Designing a nanobody against a phage head-tail connector protein

A lysine reaches out from one of the target's helices, and the starting nanobody's CDR3 loop gathers around it with hydrogen bonds. The target is a phage gp6-like head-tail connector protein from Bacillota. Nothing here is measured: structures and binding outcomes alike are computational predictions.

Target sequence: MKISDVTIDDLKEYAHVYHNEDDKLFTSILAAGKSYIKGYTGLSIEKMDELEDITIVLFVLSNEMYDNRTFSVQDDKVNFVVKSILDMHSINLL

Starting nanobody: QVQLVETGGGLVQPGGSLRLSCTASGFTLSDDDVTWYRQAPGKQRELVAVITAEDDGTNYTDSVRGRFTISRDNTKNMVYLQMNSLKPEDTAVYYCNVLSSDSWGQGTQVTVSS

The predicted pose of the binder on its target:
Amino acid sequence: MKISDVTIDDLKEYAHVYHNEDDKLFTSILAAGKSYIKGYTGLSIEKMDELEDITIVLFVLSNEMYDNRTFSVQDDKVNFVVKSILDMHSINLL
Amino acid sequence: QVQLVETGGGLVQPGGSLRLSCTASGFTLSDDDVTWYRQAPGKQRELVAVITAEDDGTNYTDSVRGRFTISRDNTKNMVYLQMNSLKPEDTAVYYCNVLSSDSWGQGTQVTVSS
């Protein structure tokens, strides 16, 4: 699945959310997740669409933001596996 | 091709305020989510604030929540970041971007120093 094709329904299914009460929160989380990954890696959206690992990162980050009811993604609190995938594809580091 | 231009940065004392502006050529900013980022020396570019295209929903990283406000003026094709109660840790180059852009602007320097 391409990262640009991810919807809030996809995020809700991953998080096992089957009601619509948090749809606006999911909209904000989706926007924040994609923006975080782009800022971190320096990749274009077209490049991100080629990387299935990046799409997995979006789902993981979005679920963490939902579970914690926070919009913040801090570098020092990012899951090690997520950070490893982001660092692997990042043009900002090398 | 989208070109984004950031303005409004400067030197300010702690507790001060600045308003950053984001404008675009070749693109209507209301058509996509617009994100402000910042990059301090030696750090990765980090998310600051987002305004969504669908409903102008706003969200902020925790370190700026309650101090910064992102807004959009579609009549001028501009997005703003109002920064209040500035702290030395807010010192960075600030960038605006949209997901459809494949390039970054020059950014605008914000320096908060006593």
């Amino acid at each position: 699945m391409k990262i640009s094709d991810v919807t809030i329904d996809d995020l809700k299914e991953y998080a096992h959310v089957y009601h619509n009460e948090d749809d606006k929160l999911f909209t904000s989380i989706l926007a924040a997740g994609k923006s975080y990954i782009k800022g971190y890696t320096g990749l274009s959206i077209e490049k991100m669409d080629e990387l299935e690992d990046i799409t997995i990162v979006l789902f993981v980050l979005s679920n963490e933001m939902y579970d914690n009811r926070t919009f913040s993604v801090q570098d020092d609190k990012v899951n090690f596996v997520v950070k490893s995938i982001l660092d692997m594809h990042s043009i900002n580091l090398l | 091709q989208v070109q984004l231009v950031e303005t409004g940065g400067g030197l300010v004392q702690p507790g001060g305020s600045l308003r950053l502006s984001c404008t675009a050529s070749g693109f209507t900013l209301s058509d996509d989510d617009v994100t402000w980022y910042r990059q301090a020396p030696g750090k990765q570019r980090e998310l600051v604030a987002v305004i969504t295209a669908e409903d102008d929903g706003t969200n902020y990283t925790d370190s700026v929540r309650g101090r910064f406000t992102i807004s959009r003026d579609n009549t001028k094709n501009m997005v703003y970041l109002q920064m209040n109660s500035l702290k030395p840790e807010d010192t960075a180059v600030y960038y605006c971007n949209v997901l459809s852009s494949d390039s970054w602007g020059q950014g605008t320097q914000v320096t908060v120093s006593s």

Numbering runs sequentially along each chain and follows no antibody scheme. The lysine is the target's Lys38. Nearby, the binder's Thr35 and Tyr37 hydrogen bond to the target's Ser35, while the binder's CDR2 and Asp62 reach toward the target's Ser28 and its Thr70 to Ser72 loop. Each variant carries substitutions in the binder and is compared with the working design, the best one so far.

1. Does the Ser100 to Leu variant lose affinity for the target? Result: No, predicted affinity is preserved. In CDR3, Ser100 only brushes the target's Lys38 and Ile45, and leucine only brushes Lys38. The larger hydrophobic side chain appears to find nothing to bury itself against. The starting sequence remains the working design.

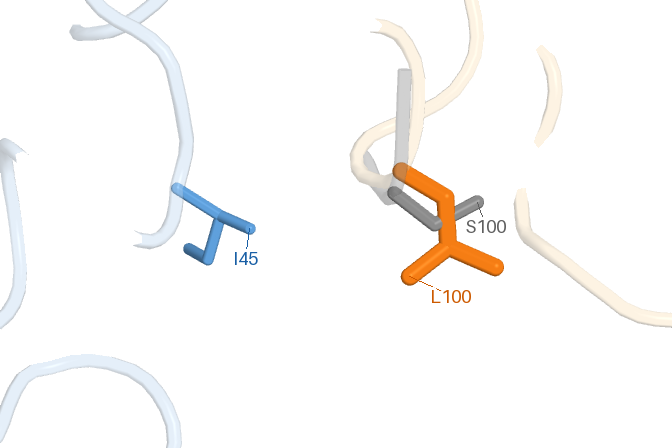
Ser100 to Leu near the target's Ile45, with the old side chain gray, the new one orange and the target's residues blue. The close-ups each come from a single predicted structure, whose polar contacts are dashed; the discussion ignores those that don't recur across predictions.

2. Is binding preserved in the variant combining Asp33 to Ser and Thr35 to Val? Result: No, predicted binding is reduced. In CDR1, Asp33 grazes the target's Ala31, while Thr35 lies against the target's Ser35 and hydrogen bonds to it. The variant cannot be placed reliably, so its contacts are unknown. Valine has threonine's shape without its hydroxyl, making the loss of that bond a plausible cause, but the two substitutions cannot be separated. Neither is kept.

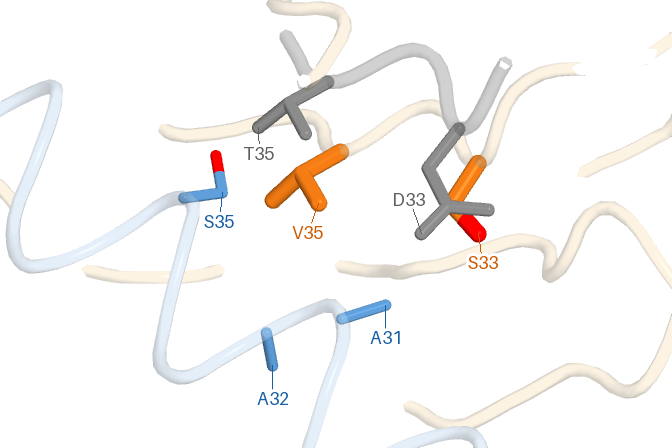
Asp33 to Ser and Thr35 to Val, with the target's Ala31, Ala32 and Ser35.

3. Does Asp55 to Tyr weaken or strengthen the association with the target? Result: It strengthens the predicted association. Asp55, in CDR2, scarcely reaches the target's Lys24, whereas tyrosine rests against both Lys24 and Thr27. A broad ring probably suits the lysine's hydrocarbon stem and the threonine's methyl group. The binder's Asp33, Gln44 and Leu99 also settle against the target's Ala31, Leu94 and Lys38, respectively, although its Asn97 loses a hydrogen bond to Lys38. Tyr55 joins the working design.

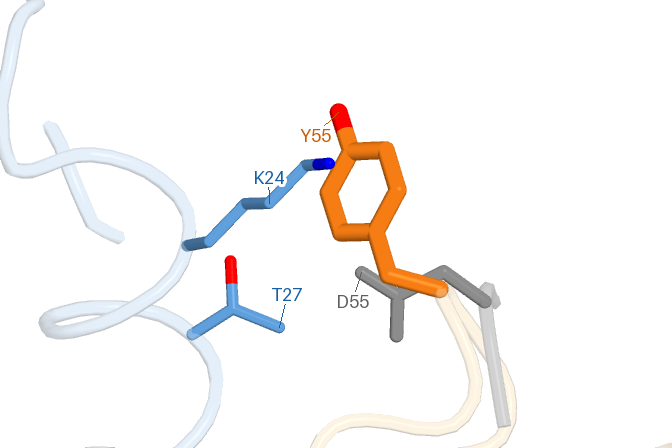
Asp55 to Tyr, with the target's Lys24 and Thr27.

4. Where does the Thr35 to Asp variant stand relative to the working design? Result: Behind it in predicted binding. Aspartate still hydrogen bonds to the target's Ser35 but loses threonine's close packing there. A hydrogen bond alone seems insufficient, and a charge may be costly in so enclosed a spot. Thr35 stays.

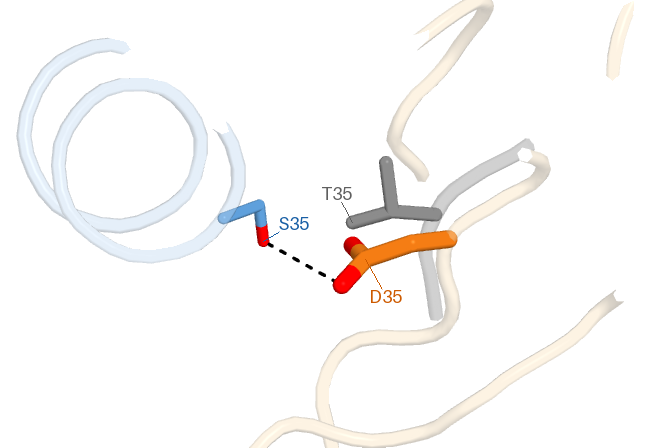
Thr35 to Asp, with the target's Ser35.

5. Would you keep the Ser101 to Glu variant or drop it? Result: Either way; predicted binding hardly shifts. This CDR3 position hydrogen bonds to the target's Lys38 through its backbone, which serine and glutamate do equally. The binder's Thr52 gains contact with the target's Ser28, and the binder's Asn97 regains its bond to Lys38, without evident benefit. The working design is unchanged.

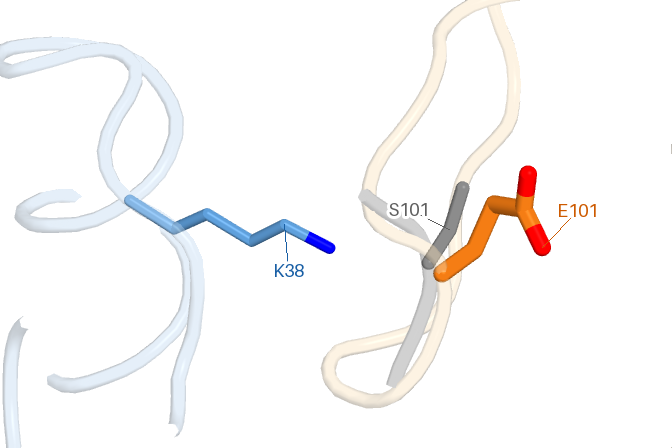
Ser101 to Glu, with the target's Lys38.

6. Does the Val98 to Glu variant lose affinity? Result: No, computed affinity is about the same. In the working design, Val98 of CDR3 only skims the target's Lys38. Glutamate hydrogen bonds to that lysine, but through its backbone, leaving the acid without an evident partner. The binder's Asn97 regains its bond to Lys38 while its Leu99 loses packing there, and these shifts may offset each other. The substitution is not carried forward.

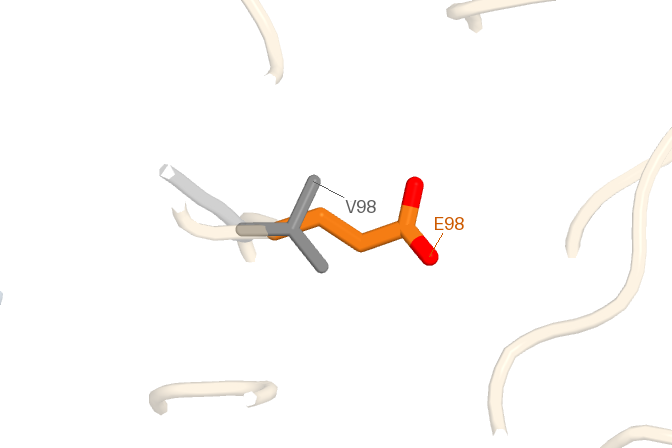
Val98 to Glu, with no target residue near enough to be drawn.

7. Is binding preserved in the Asn59 to Ile variant? Result: Preserved and improved, according to the prediction. In the working design, Asn59 of CDR2 leans on the target's Phe71. Isoleucine keeps that contact and extends across the target's Ser28, Ile29 and Ala32, while the binder's Thr52 also meets Ser28. This largely nonpolar patch between helix and loop probably favors a branched hydrocarbon over an amide. Ile59 joins Tyr55 in the working design.

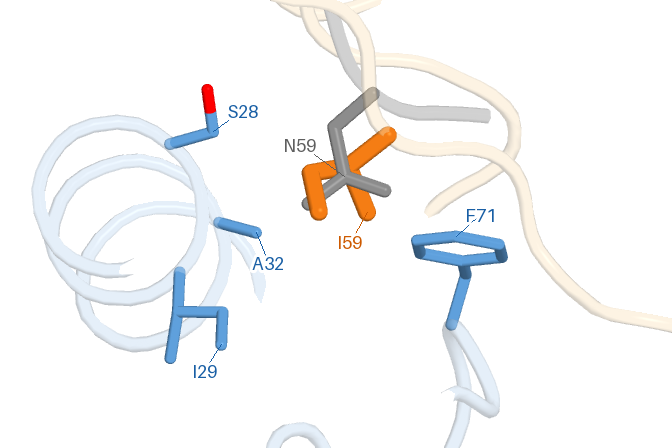
Asn59 to Ile, with the target's Ser28, Ile29, Ala32 and Phe71.

8. With Ile59 in place, does Ser101 to Glu weaken or strengthen the association? Result: It does neither in the prediction. The backbone bond to the target's Lys38 persists. The binder's Asn97 and Val98 gain hydrogen bonds to Lys38, and its Asp62 pairs backbone to backbone with the target's Phe71. Why these additions bring no advantage is unclear. Ser101 stays.

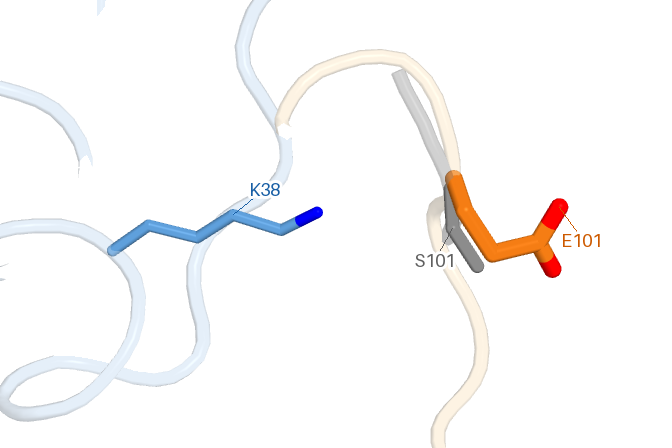
Ser101 to Glu on the design carrying Ile59, with the target's Lys38.

9. Where does the variant combining Asp33 to Met and Leu99 to Asp stand? Result: Far behind the working design in predicted binding. Methionine contacts the target's Ala31 as Asp33 does. In CDR3, Leu99 lies along the target's Lys34 and Lys38, whereas aspartate only grazes Lys38 and Ile45. The binder's Val50, Thr52 and Tyr55 lose contact with the target's Ala32, Ser28 and Lys24, respectively, despite new contacts from the binder's Asp62, Asp102 and Trp104. Aspartate may cover the lysine stems poorly, but neither substitution can be blamed alone. Both are discarded.

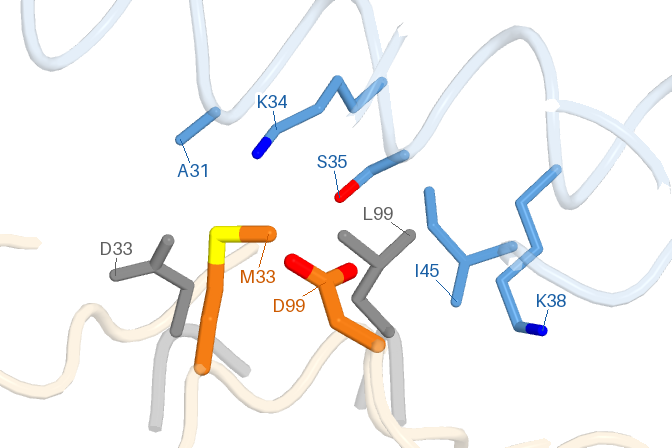
Asp33 to Met and Leu99 to Asp, with the target's Ala31, Lys34, Ser35, Lys38 and Ile45.

10. Would you keep the Tyr55 to Arg variant or drop it? Result: Drop it; predicted binding suffers. Tyrosine's packing against the target's Lys24 and Thr27 gives way to glancing contacts with these residues and Asp23. The binder's Thr52 also loses the target's Ser28. A flexible, positive side chain beside a lysine seems a poor replacement for the ring.

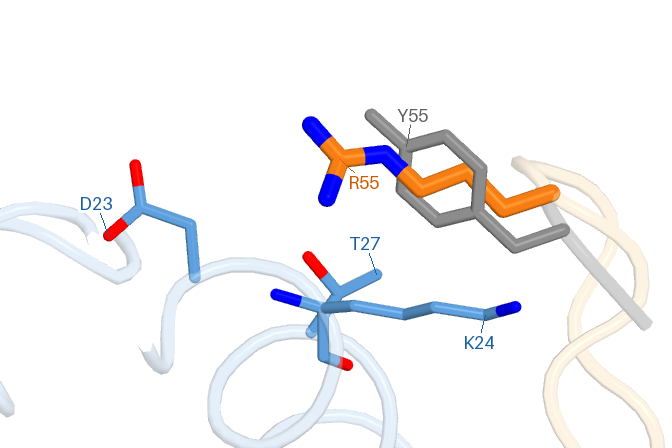
Tyr55 to Arg, with the target's Asp23, Lys24 and Thr27.

11. Does the Thr35 to Leu variant lose affinity? Result: Yes, the predicted loss is large. Leucine presses against the target's Ser35 and Lys38 but cannot make threonine's hydrogen bond. The binder's Asp33, Val50 and Thr52 lose contact with the target's Ala31, Ala32 and Ser28, respectively, suggesting that the extra bulk pushes the surfaces apart. Thr35 stays.

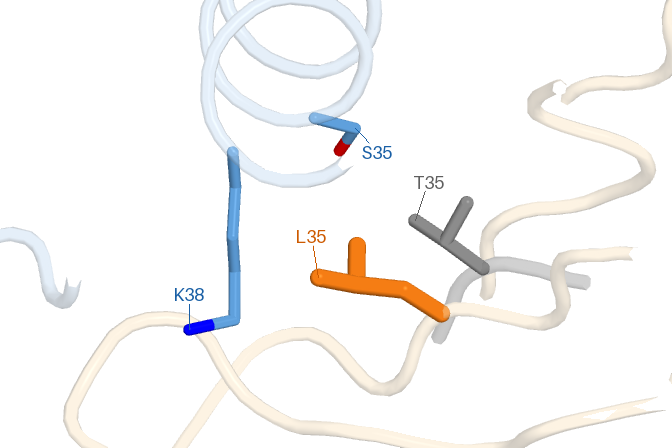
Thr35 to Leu, with the target's Ser35 and Lys38.

12. Is binding preserved in the Leu99 to His variant? Result: Yes, predicted binding is essentially preserved. Leucine lies along the target's Lys34 and Lys38. Histidine keeps Lys34, reaches the target's Ala31 and Ser35, and bonds to Lys38 through its backbone, as the binder's Val98 now does too. The ring appears to cover this stretch of helix about as well as leucine does. Leu99 is retained.

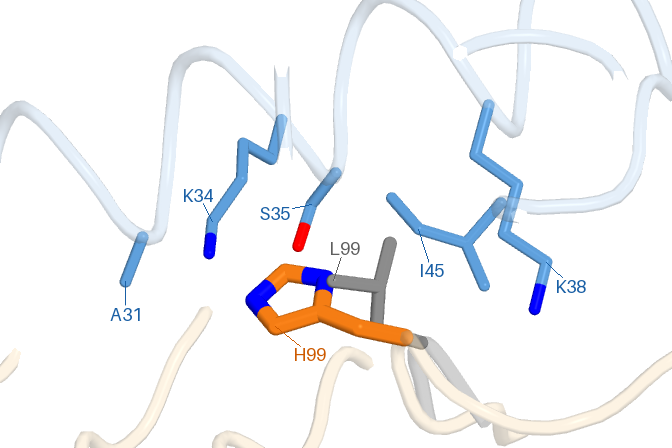
Leu99 to His, with the target's Ala31, Lys34, Ser35, Lys38 and Ile45.

13. Does Thr58 to Asn weaken or strengthen the association? Result: It weakens the predicted association. Thr58, in CDR2, only brushes the target's Ser28, and asparagine makes no lasting contact. So small a change hardly explains the result; threonine may instead help hold the local backbone in shape. Thr58 stays.

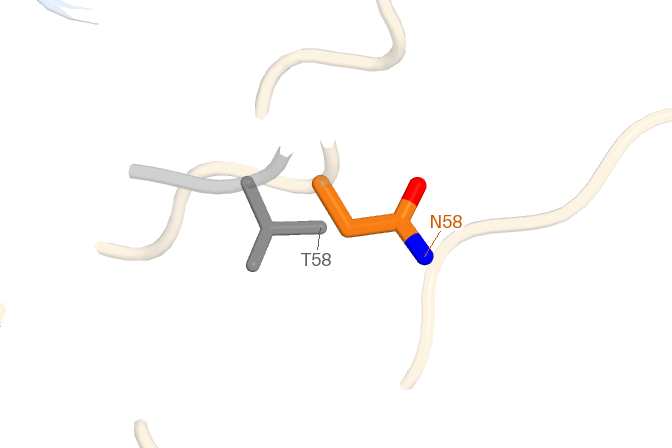
Thr58 to Asn, with no target residue near enough to be drawn.

14. Where does the variant combining Tyr55 to Lys and Leu99 to Arg stand? Result: Far behind the working design in computed binding. Lys55 holds no steady contact where tyrosine rests on the target's Lys24 and Thr27. Arg99 keeps the target's Lys34 and reaches Ile45 but gives up packing against Lys38. The binder's Asp33 and Thr52 lose the target's Ala31 and Ser28. Both substitutions put positive charge near target lysines, so repulsion may contribute, though their separate shares are unknown. Neither is kept.

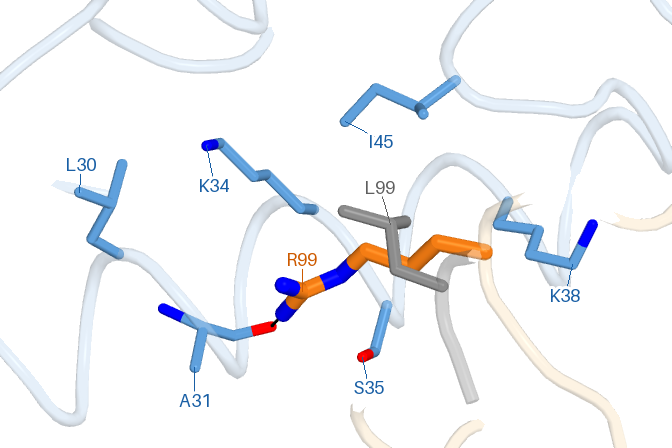
Leu99 to Arg, with the target's Leu30, Ala31, Lys34, Ser35, Lys38 and Ile45.

15. Would you keep the variant combining Val50 to Asn and Val98 to Tyr, or drop it? Result: Keep it; predicted binding improves. In CDR2, Val50 contacts the target's Ala32, while asparagine also reaches Ala31 and hydrogen bonds to Ser35. Tyr98, like valine, only skims the target's Lys38. The binder's Thr52 gains the target's Ala31 and its Asp62 pairs with the backbone of the target's Phe71, while the binder's Ile59 and Leu99 lose packing against the target's Ile29 and Lys38. The new bond to Ser35 is an appealing explanation, but neither substitution is tested alone. Both enter the working design.

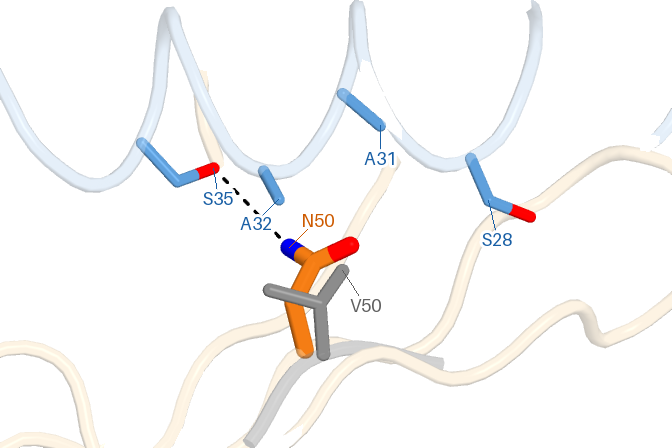
Val50 to Asn, with the target's Ser28, Ala31, Ala32 and Ser35.

16. Does the Ser101 to Gly variant lose affinity? Result: No, predicted affinity is preserved. Glycine has no side chain yet makes the same backbone bond to the target's Lys38. As with glutamate, the backbone seems to be what counts here. Ser101 is retained.

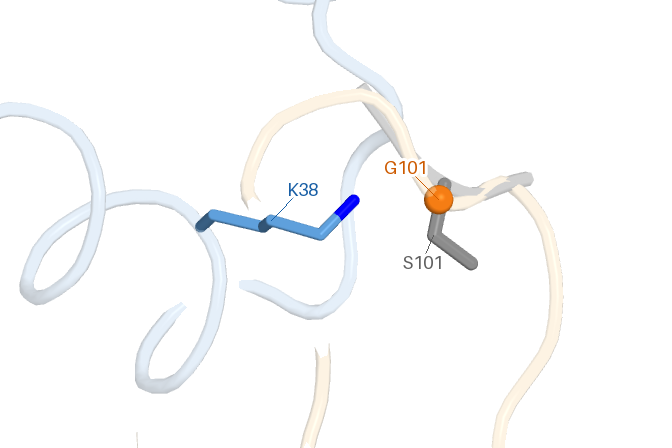
Ser101 to Gly, with the target's Lys38.

The best design overall is variant 15, which carries Val50 to Asn, Asp55 to Tyr, Asn59 to Ile and Val98 to Tyr. It is predicted to bind far better than the starting nanobody, and its interface is modelled with confidence.

Final nanobody: QVQLVETGGGLVQPGGSLRLSCTASGFTLSDDDVTWYRQAPGKQRELVANITAEYDGTIYTDSVRGRFTISRDNTKNMVYLQMNSLKPEDTAVYYCNYLSSDSWGQGTQVTVSS

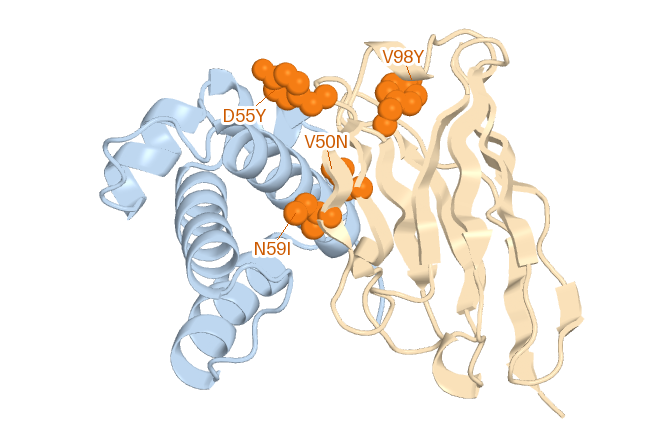
The final complex, with the target pale blue, the binder pale orange and the side chains that differ from the start as orange spheres.

What does this target want from a binder? The predictions favor close coverage of its helix from Lys24 to Gly39. That means an aromatic ring at binder position 55 against the target's Lys24 and Thr27, and a branched hydrophobe at position 59 between the target's Ser28, Ala32 and Phe71. The target's Ser35 appears to suit compact, neutral hydrogen bonding partners: threonine at binder position 35 and perhaps asparagine at 50, whose gain is shared with Tyr98. Leucine or histidine serves at position 99 along the target's Lys34. Position 101 meets the target's Lys38 through its backbone and tolerates quite different side chains.

The binder's framework also carries the interface, although it is never varied. Its Tyr37, Leu47 and Trp104 cover the helix, its Gln44 meets the target's Tyr40 and Leu94, and its Asp62 hydrogen bonds to the target's Thr70 to Ser72 loop.

The predictions argue against bulk or charge at binder position 35, positive charge at 55 and asparagine at 58. Charged residues at 99 are suspect, though they are only tried alongside other substitutions. Adding an acid at 98 or 101 brings no predicted gain, even with the target's Lys38 nearby.